The target is a DUF6431 domain-containing protein from Selenomonadales, possibly a single domain of it: MVILSRYEINFKPSEDLFWVKTKEISICPCCGQPLSGYDHHLRLVRLRCGIKVRLLVPRGFCRNCHHLHTQLPSFVQPYKHYEAMVIQQVMDGKTLSTCPAEDSTIRRWQSALRHAAPYFETLLYAANHTKRPLFGESFLTKVQKSSRRWLTSVTRMLISARVDLPTCFAFTPPG

The starting design is a 79-residue minibinder: NDDDDTYIALLLAQEIKEDINDAVQVAKIKLVKFISKFRKARKKGGGDEEEIKKIFKELIFIIEDLYEDMSELLDYLIQ

Backbone model:
């Protein structure tokens, strides 16, 4: 999977369908070669205000690795059916009068972050080739305080480090 | 530490490009959805004042959300 920073959303009114047009050449995360366009996949995305979107997300093909890579627009959280800002606002403890997620889902996200936070710190320091400080504010806490879009930025860093994001943000499996 | 602060500054510089485009594209989606919803409401009842007021409250929220996003991004650009 790769994240698109430059893209455009177009609307197909006859199908009530949005599609992502890439505005950049994505690079294969395995070998560094450019991806070629392949197809689109339907993804359901929930936005702030409770809006549900049917979004066609492109896949790029690497001719060298023979792998397909989802080219995900940066406003969508990987492995989630939500706008990244929805998840971030919940994790920041903001009251969402229009939150599309149920209370049980919100509680799972908050719990998953709390349990994964030490793991994120370790990976973020490793990915950035920096030493973890013995004292003071953690890197994740500094990013959360400084960045308007900390979840997207952290997610990009973890994807660049080739970390398995479902383990970090997924609901806890039974047992 | 100062290494962390340097990394955060580089991170924020990259965010600005994504932030502007994401805010614009998400606002486009919300506006398209609003227009569809409004047209349906006019066809169904035409005169349900409470339903029309509810729909316009959604539009105001969309505009306020975009305004807040743009105001925050502008603050980053002029600092």

The binder's first helix runs from a target patch around Phe139 and Val143, past Arg148, Arg149 and Arg156, to hydrophobic strand residues including Ile9, Phe18 and Ile51. Its second helix lies beside target Arg48, Cys49 and Arg148. All structures and outcomes here are computed, and none has been confirmed by experiment. Each trial makes substitutions in the template, the best binder so far.

Trial 1 changes glutamate 15 to aspartate, aspartate 22 to asparagine, lysine 33 to glycine and glutamate 72 to tyrosine. The modelled interaction gets weaker. Binder positions 22, 33 and 72 lose their salt bridges to target Arg149, Asp16 and Arg148, respectively, while the shorter Asp15 no longer bonds to target Ser147. Removing three complementary charges is a plausible cause.

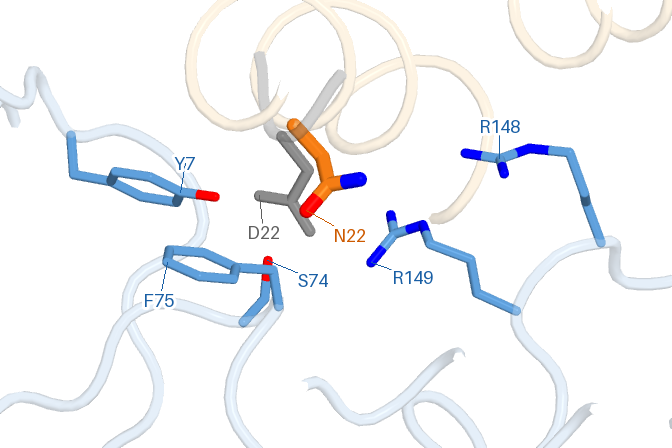
Aspartate 22 to asparagine near target Tyr7, Ser74, Phe75 and Arg149, with the old side chain gray, the new one orange and target residues blue. In every panel, a dashed line is a polar contact in that particular model; the discussion ignores those that don't recur across predictions.

Trial 2 changes tyrosine 7 to phenylalanine and glutamate 18 to leucine. The pair is computed to be favorable and enters the template. Binder Phe7 gives up a hydrogen bond to target Asn128 but stays against Phe139. Binder Leu18 rests on target Ser5, Arg6 and Arg156, and Glu15 takes over the salt bridge to Arg156. Nonpolar surface may thus be gained without leaving that arginine unpaired.

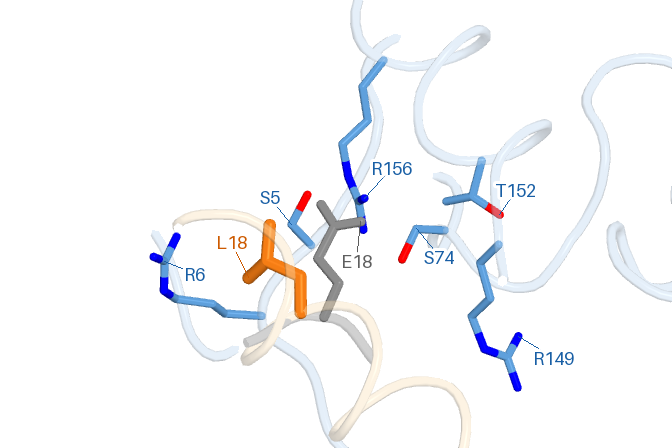
Glutamate 18 to leucine near target Ser5, Arg6 and Arg156.

Trial 3 changes asparagine 1 to leucine, aspartate 4 to asparagine, isoleucine 29 to glycine and aspartate 75 to glutamine. This variant underperforms in silico. Binder Ile29 had nestled among target Ile9, Phe18, Val53 and Phe75, a space glycine cannot fill. Position 75 loses its salt bridge to target Arg148, position 1 loses a backbone bond to Lys142, and position 4 switches hydrogen-bond partners. The emptied hydrophobic site is a likely contributor.

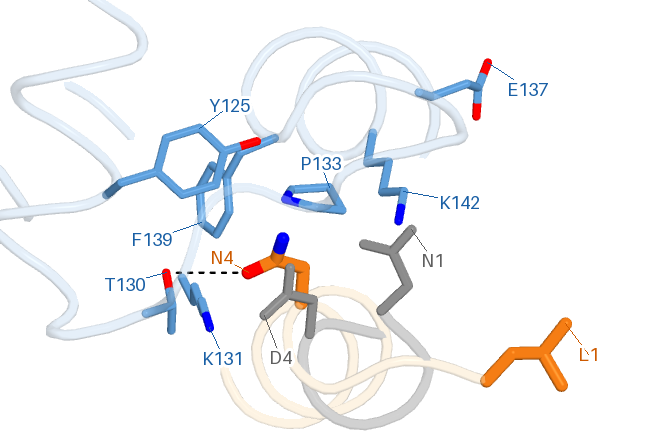
Aspartate 4 to asparagine and asparagine 1 to leucine near target Thr130, Phe139 and Lys142.

Trial 4 changes glutamate 15 to aspartate, leucine 18 to aspartate, alanine 23 to asparagine and tyrosine 76 to valine. The result is a weaker modelled interaction. Binder positions 15 and 18 both lose contact with target Arg156, and Val76 falls short of Arg148, where the tyrosine ring lay. Binder Asn23 adds a hydrogen bond to target Arg149, apparently too little compensation.

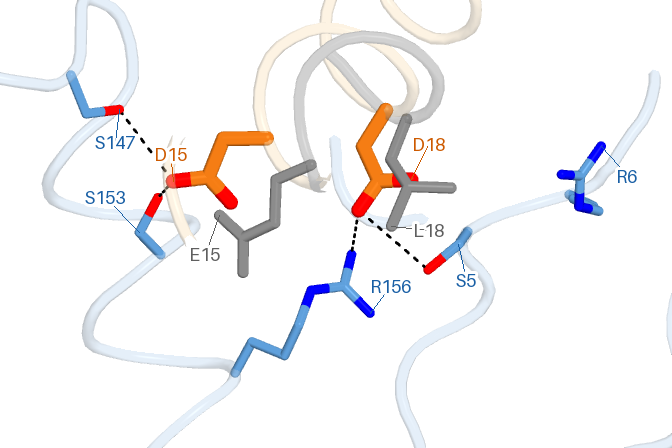
Leucine 18 and glutamate 15, each changed to aspartate, near target Ser5, Ser153 and Arg156.

Trial 5 changes leucine 12 to tryptophan and glutamate 72 to isoleucine. Together they are computed to be unfavorable. Despite its size, binder Trp12 touches only target Ser146, whereas leucine also reached Ser147. Binder Ile72 still lies against target Arg148 but cannot replace the salt bridge to Arg149.

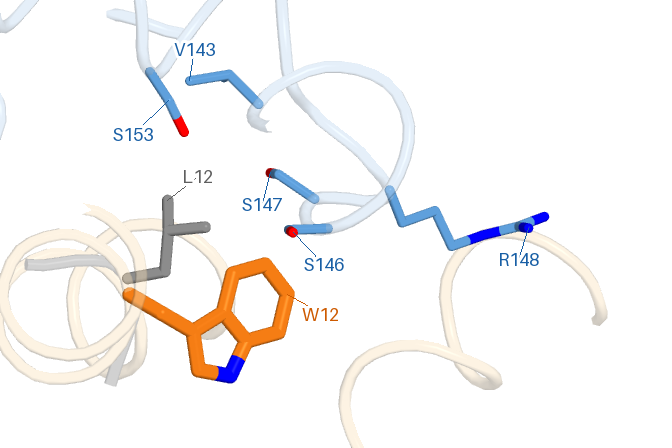
Leucine 12 to tryptophan near target Ser146 and Ser147.

Trial 6 changes aspartate 4 to glutamate, lysine 30 to leucine, aspartate 65 to leucine and glutamate 72 to aspartate. The modelled interaction weakens. Binder Glu4 gains a salt bridge to target Lys142, though Asp5 loses one, and Leu30 removes a positive charge beside target Arg48. However, binder positions 65 and 72 surrender salt bridges to target Arg48 and Arg149, which may outweigh those benefits.

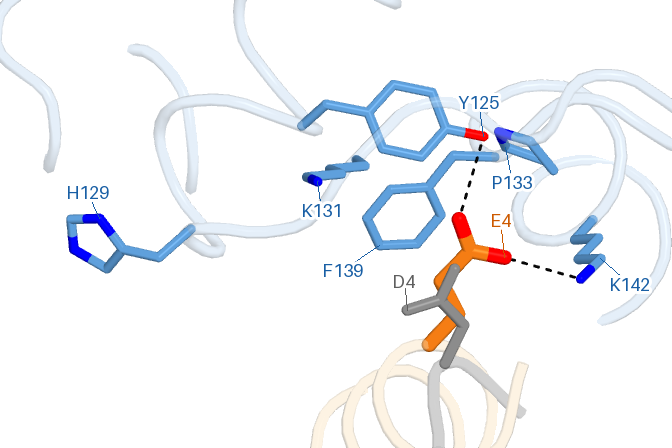
Aspartate 4 to glutamate near target Tyr125, His129 and Lys142.

Trial 7 changes glutamate 51 to arginine and glutamate 58 to tyrosine. The variant underperforms the template in silico. Neither binder glutamate had a steady target contact, and of the replacements only Tyr58 grazes the target, at Ile51. Elsewhere, binder Glu15 loses its salt bridge to target Arg156, but the local contacts do not explain the result.

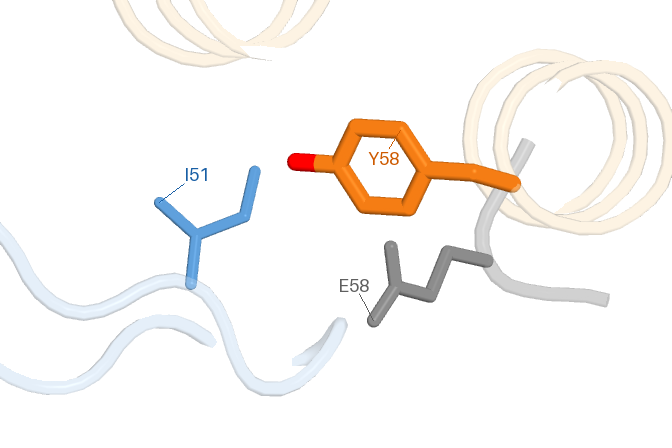
Glutamate 58 to tyrosine beside target Ile51.

Trial 8 changes isoleucine 8 to phenylalanine, leucine 12 to arginine, serine 36 to glutamine and glutamate 51 to arginine. The modelled interaction gets stronger, and all four are carried forward. Binder Phe8 presents a broader surface to the same target residues, Phe139, Lys142 and Val143. Binder Gln36 reaches target Asp16 with a new hydrogen bond, Arg12 keeps only the Ser146 contact, and Arg51 remains off the interface. The ring and the new bond are plausible contributors, though neither is tested alone.

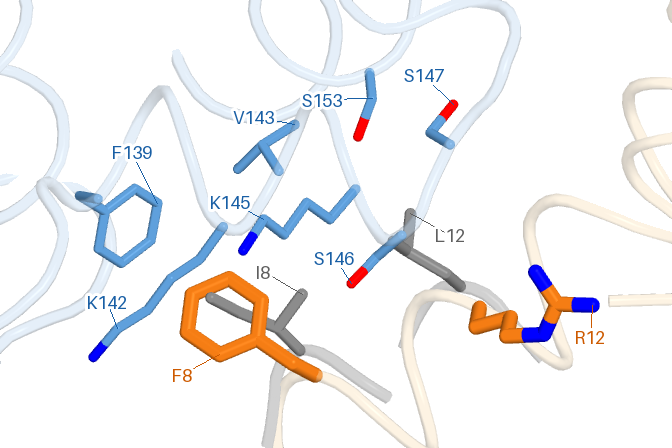
Isoleucine 8 to phenylalanine and leucine 12 to arginine near target Phe139, Val143 and Ser146.

Trial 9 changes aspartate 19 to glutamate and leucine 73 to aspartate. The combination is computed to be unfavorable. Binder Asp19 had formed salt bridges to both target Arg148 and Arg149; the longer glutamate instead hydrogen-bonds to Ser147 and the Arg149 backbone. Binder Asp73 picks up both salt bridges, so the position of an acid seems to matter as well as its charge.

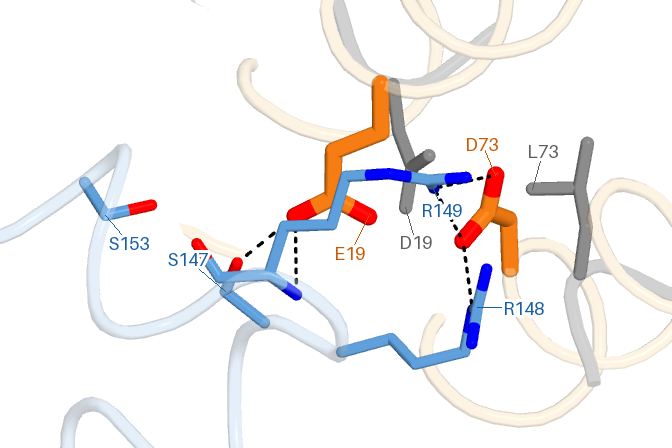
Aspartate 19 to glutamate and leucine 73 to aspartate near target Arg148 and Arg149.

Trial 10 changes glutamate 15 to valine, aspartate 22 to methionine, alanine 23 to valine and glutamate 72 to arginine. These substitutions underperform in silico. Binder positions 15 and 72 lose salt bridges to target Arg156 and Arg148, and Met22 cannot hydrogen-bond to target Tyr7 and Ser74 as aspartate did. Val23 makes only a glancing contact. Even binder Asp19 loses its salt bridges, leaving this basic surface poorly matched.

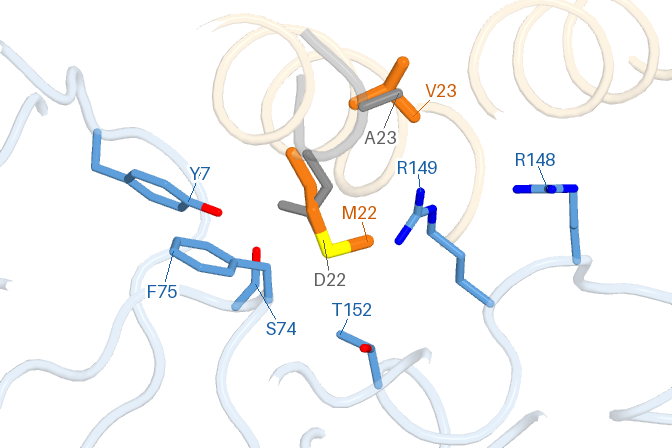
Aspartate 22 to methionine and alanine 23 to valine near target Ser74, Phe75 and Arg149.

Trial 11 changes aspartate 69 to arginine and glutamate 72 to isoleucine. The modelled interaction gets much weaker. Both binder acids had paired with target Arg148. Binder Arg69 pairs with target Glu83 instead, and Ile72 offers only nonpolar contact. Losing both partners while bringing another positive charge nearby probably accounts for the large decline.

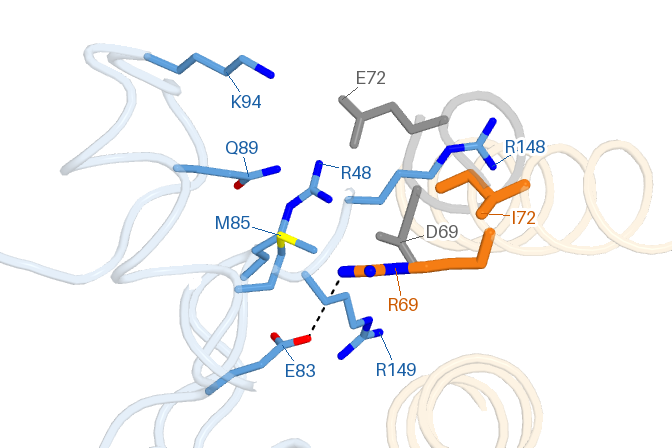
Aspartate 69 to arginine and glutamate 72 to isoleucine near target Glu83 and Arg148.

Trial 12 changes phenylalanine 7 to histidine, glutamate 15 to aspartate, aspartate 19 to glutamate and leucine 73 to isoleucine. The set is computed to be unfavorable. Binder His7 hydrogen-bonds to target Asn128 but leaves Phe139, Glu19 again forfeits both arginine salt bridges, and Ile73 has no steady contact. Binder Asp15 retains the bridge to target Arg156 this time, so the cost may lie elsewhere.

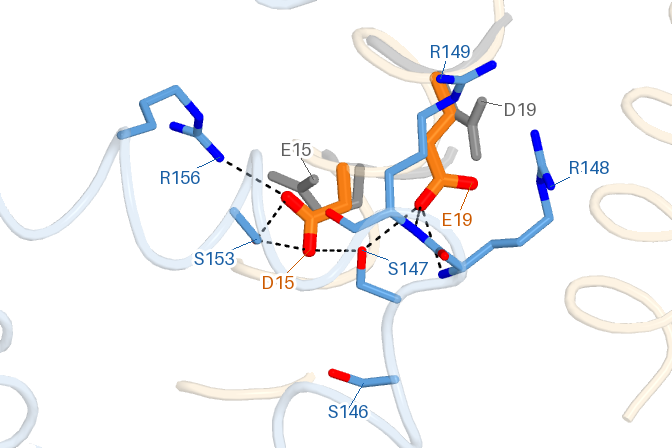
Glutamate 15 to aspartate and aspartate 19 to glutamate near target Ser147, Arg149 and Arg156.

Trial 13 changes phenylalanine 8 to glutamate and phenylalanine 61 to isoleucine. The modelled interaction becomes weaker. Binder Glu8 abandons target Phe139, Lys142 and Val143, while position 61 is marginal before and after. This largely hydrophobic patch seems ill suited to a carboxylate, even with a lysine in it.

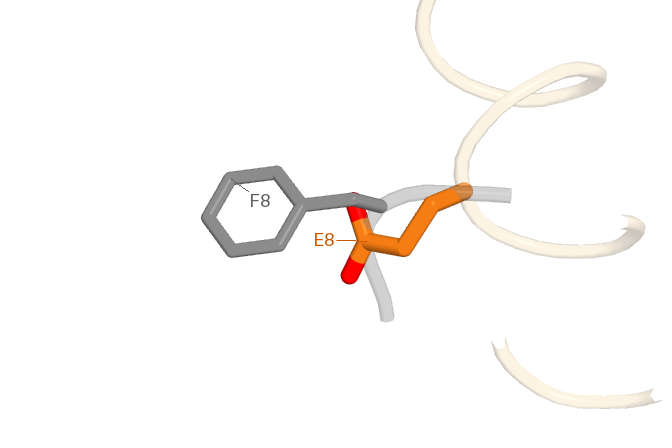
Phenylalanine 8 to glutamate, with the old binder laid onto the new pose and no target residue close enough to draw.

Trial 14 changes phenylalanine 8 to tryptophan, valine 26 to histidine, lysine 28 to isoleucine and lysine 33 to methionine. In silico, the variant underperforms. Binder Trp8 keeps phenylalanine's partners, and His26 adds a hydrogen bond to target Glu83. The two binder lysines, however, had bonded to the backbone of target Ile9 and Lys52, and Lys33 also paired with Asp16. Their nonpolar replacements lose these links, perhaps decisively.

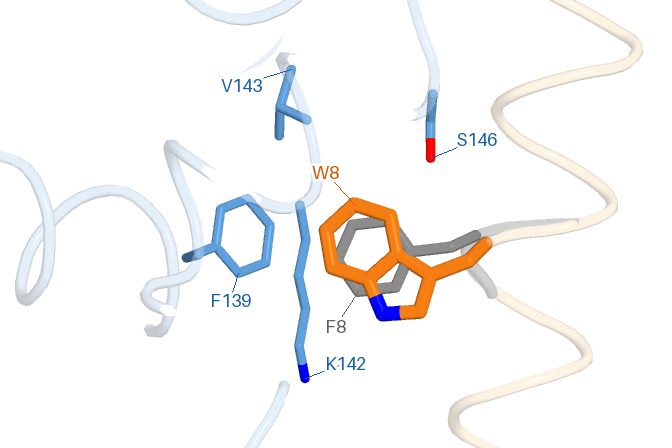
Phenylalanine 8 to tryptophan near target Phe139, Lys142 and Val143.

Trial 15 changes glutamate 58 to tyrosine and glutamate 64 to lysine. This pair outperforms the template in silico and is carried forward. Binder Tyr58 only brushes target Ile51, and position 64 has no steady contact before or after. Farther away, binder Glu15 regains a hydrogen bond to target Ser153, and Leu18 meets Ser74 and Thr152. Any benefit seems indirect, especially since Tyr58 also appeared in the unfavorable trial 7.

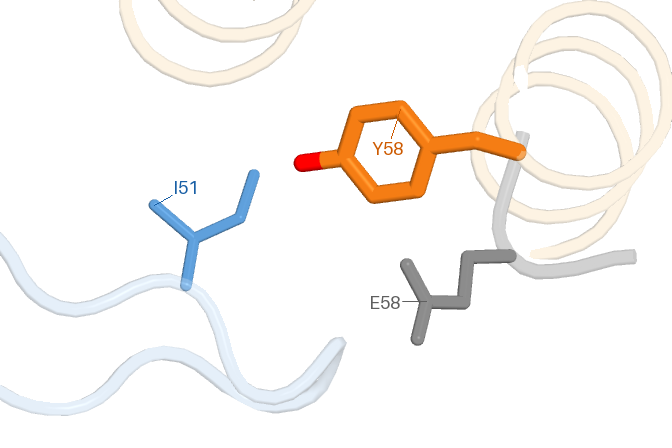
Glutamate 58 to tyrosine next to target Ile51.

Trial 16 changes glutamate 15 to glycine and alanine 23 to asparagine. The substitutions are computed to be strongly unfavorable, and the binder can no longer be placed reliably. Binder Glu15 had engaged target Ser147, Ser153 and Arg156, whereas Ala23 hardly met the target. Glycine removes that side chain and may also destabilize the helix.

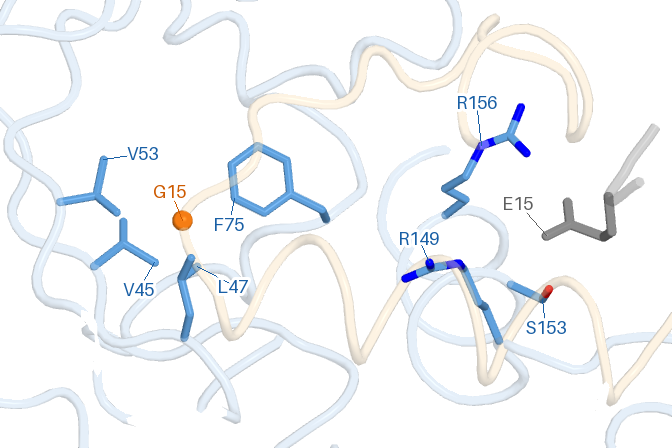
Glutamate 15 to glycine, laid onto the earlier design's pose, with target Arg149, Ser153 and Arg156.

Trial 17 changes asparagine 21 to tyrosine, valine 26 to leucine, phenylalanine 61 to histidine and leucine 73 to lysine. The modelled interaction weakens sharply. Binder Tyr21 loses the hydrogen bond to the backbone of target Tyr7, Leu26 exchanges target Glu83 for Leu47, and His61 loses Thr98. Binder Lys73 sets a positive charge against target Arg148. Repulsion and the lost backbone bond may both contribute.

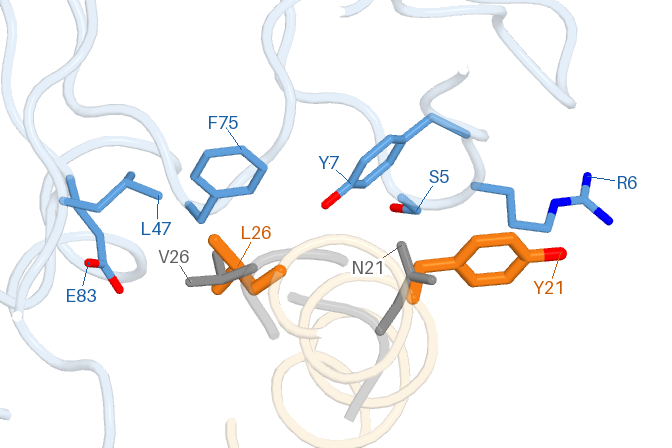
Valine 26 to leucine and asparagine 21 to tyrosine near target Tyr7, Leu47 and Phe75.

Trial 18 changes glutamate 15 to glycine and aspartate 69 to valine. The variant underperforms by a wide margin in silico, and its placement is uncertain. It lacks the binder acids that paired with target Arg156 and Arg148. Both Gly15 variants lose a reliable pose, which implicates that substitution without isolating it.

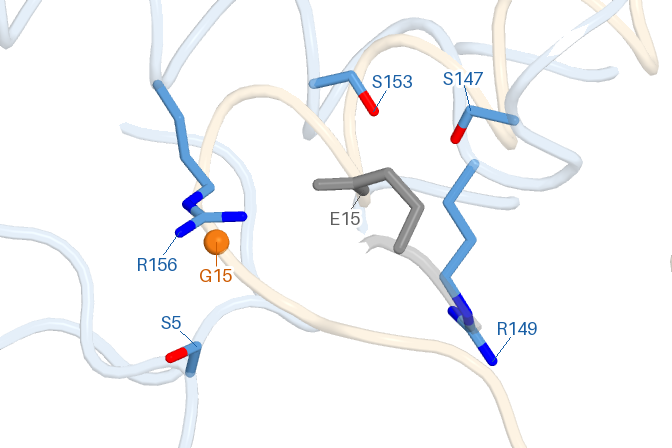
Glutamate 15 to glycine, laid onto the earlier design's pose, with target Ser147, Ser153 and Arg156.

The best design is the template from trial 15, which far outperforms the start in silico and has a confidently predicted interface: NDDDDTFFALLRAQEIKLDINDAVQVAKIKLVKFIQKFRKARKKGGGDEERIKKIFKYLIFIIKDLYEDMSELLDYLIQ

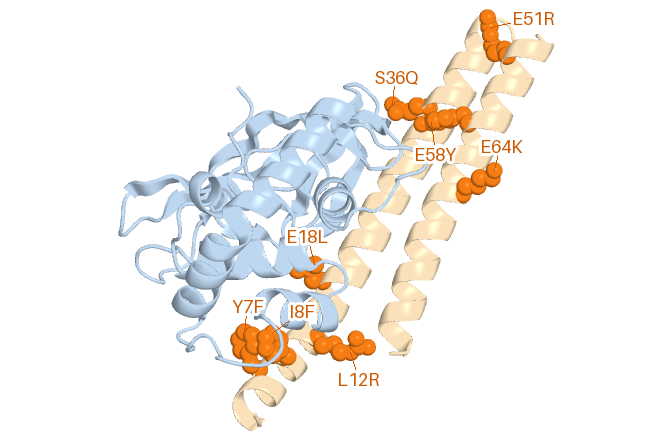
The final complex, with the target pale blue, the binder pale orange and side chains that differ from the start as orange spheres.

The predictions favor a binder with hydrophobic contacts on either side of an acidic center, although grouped substitutions leave individual contributions uncertain. Binder Phe7, Phe8 and Leu11 cover target Phe139, Val143 and Met157, while Ile29 and Val32 meet the hydrophobic strands. Between them, binder Glu15 and Leu18 engage target Arg156, and Asp19, Asp22, Asp69 and Glu72 answer Arg148 and Arg149. Binder Asp65 pairs with target Arg48. Polar side chains at binder positions 21, 25, 28 and 33 bond to the target backbone, with Lys33 and Gln36 also holding target Asp16.

The same predictions argue against glycine at binder positions 15, 29 or 33, an acid at position 8, a longer acid at position 19, and replacing the acids around target Arg148 with neutral or positive side chains.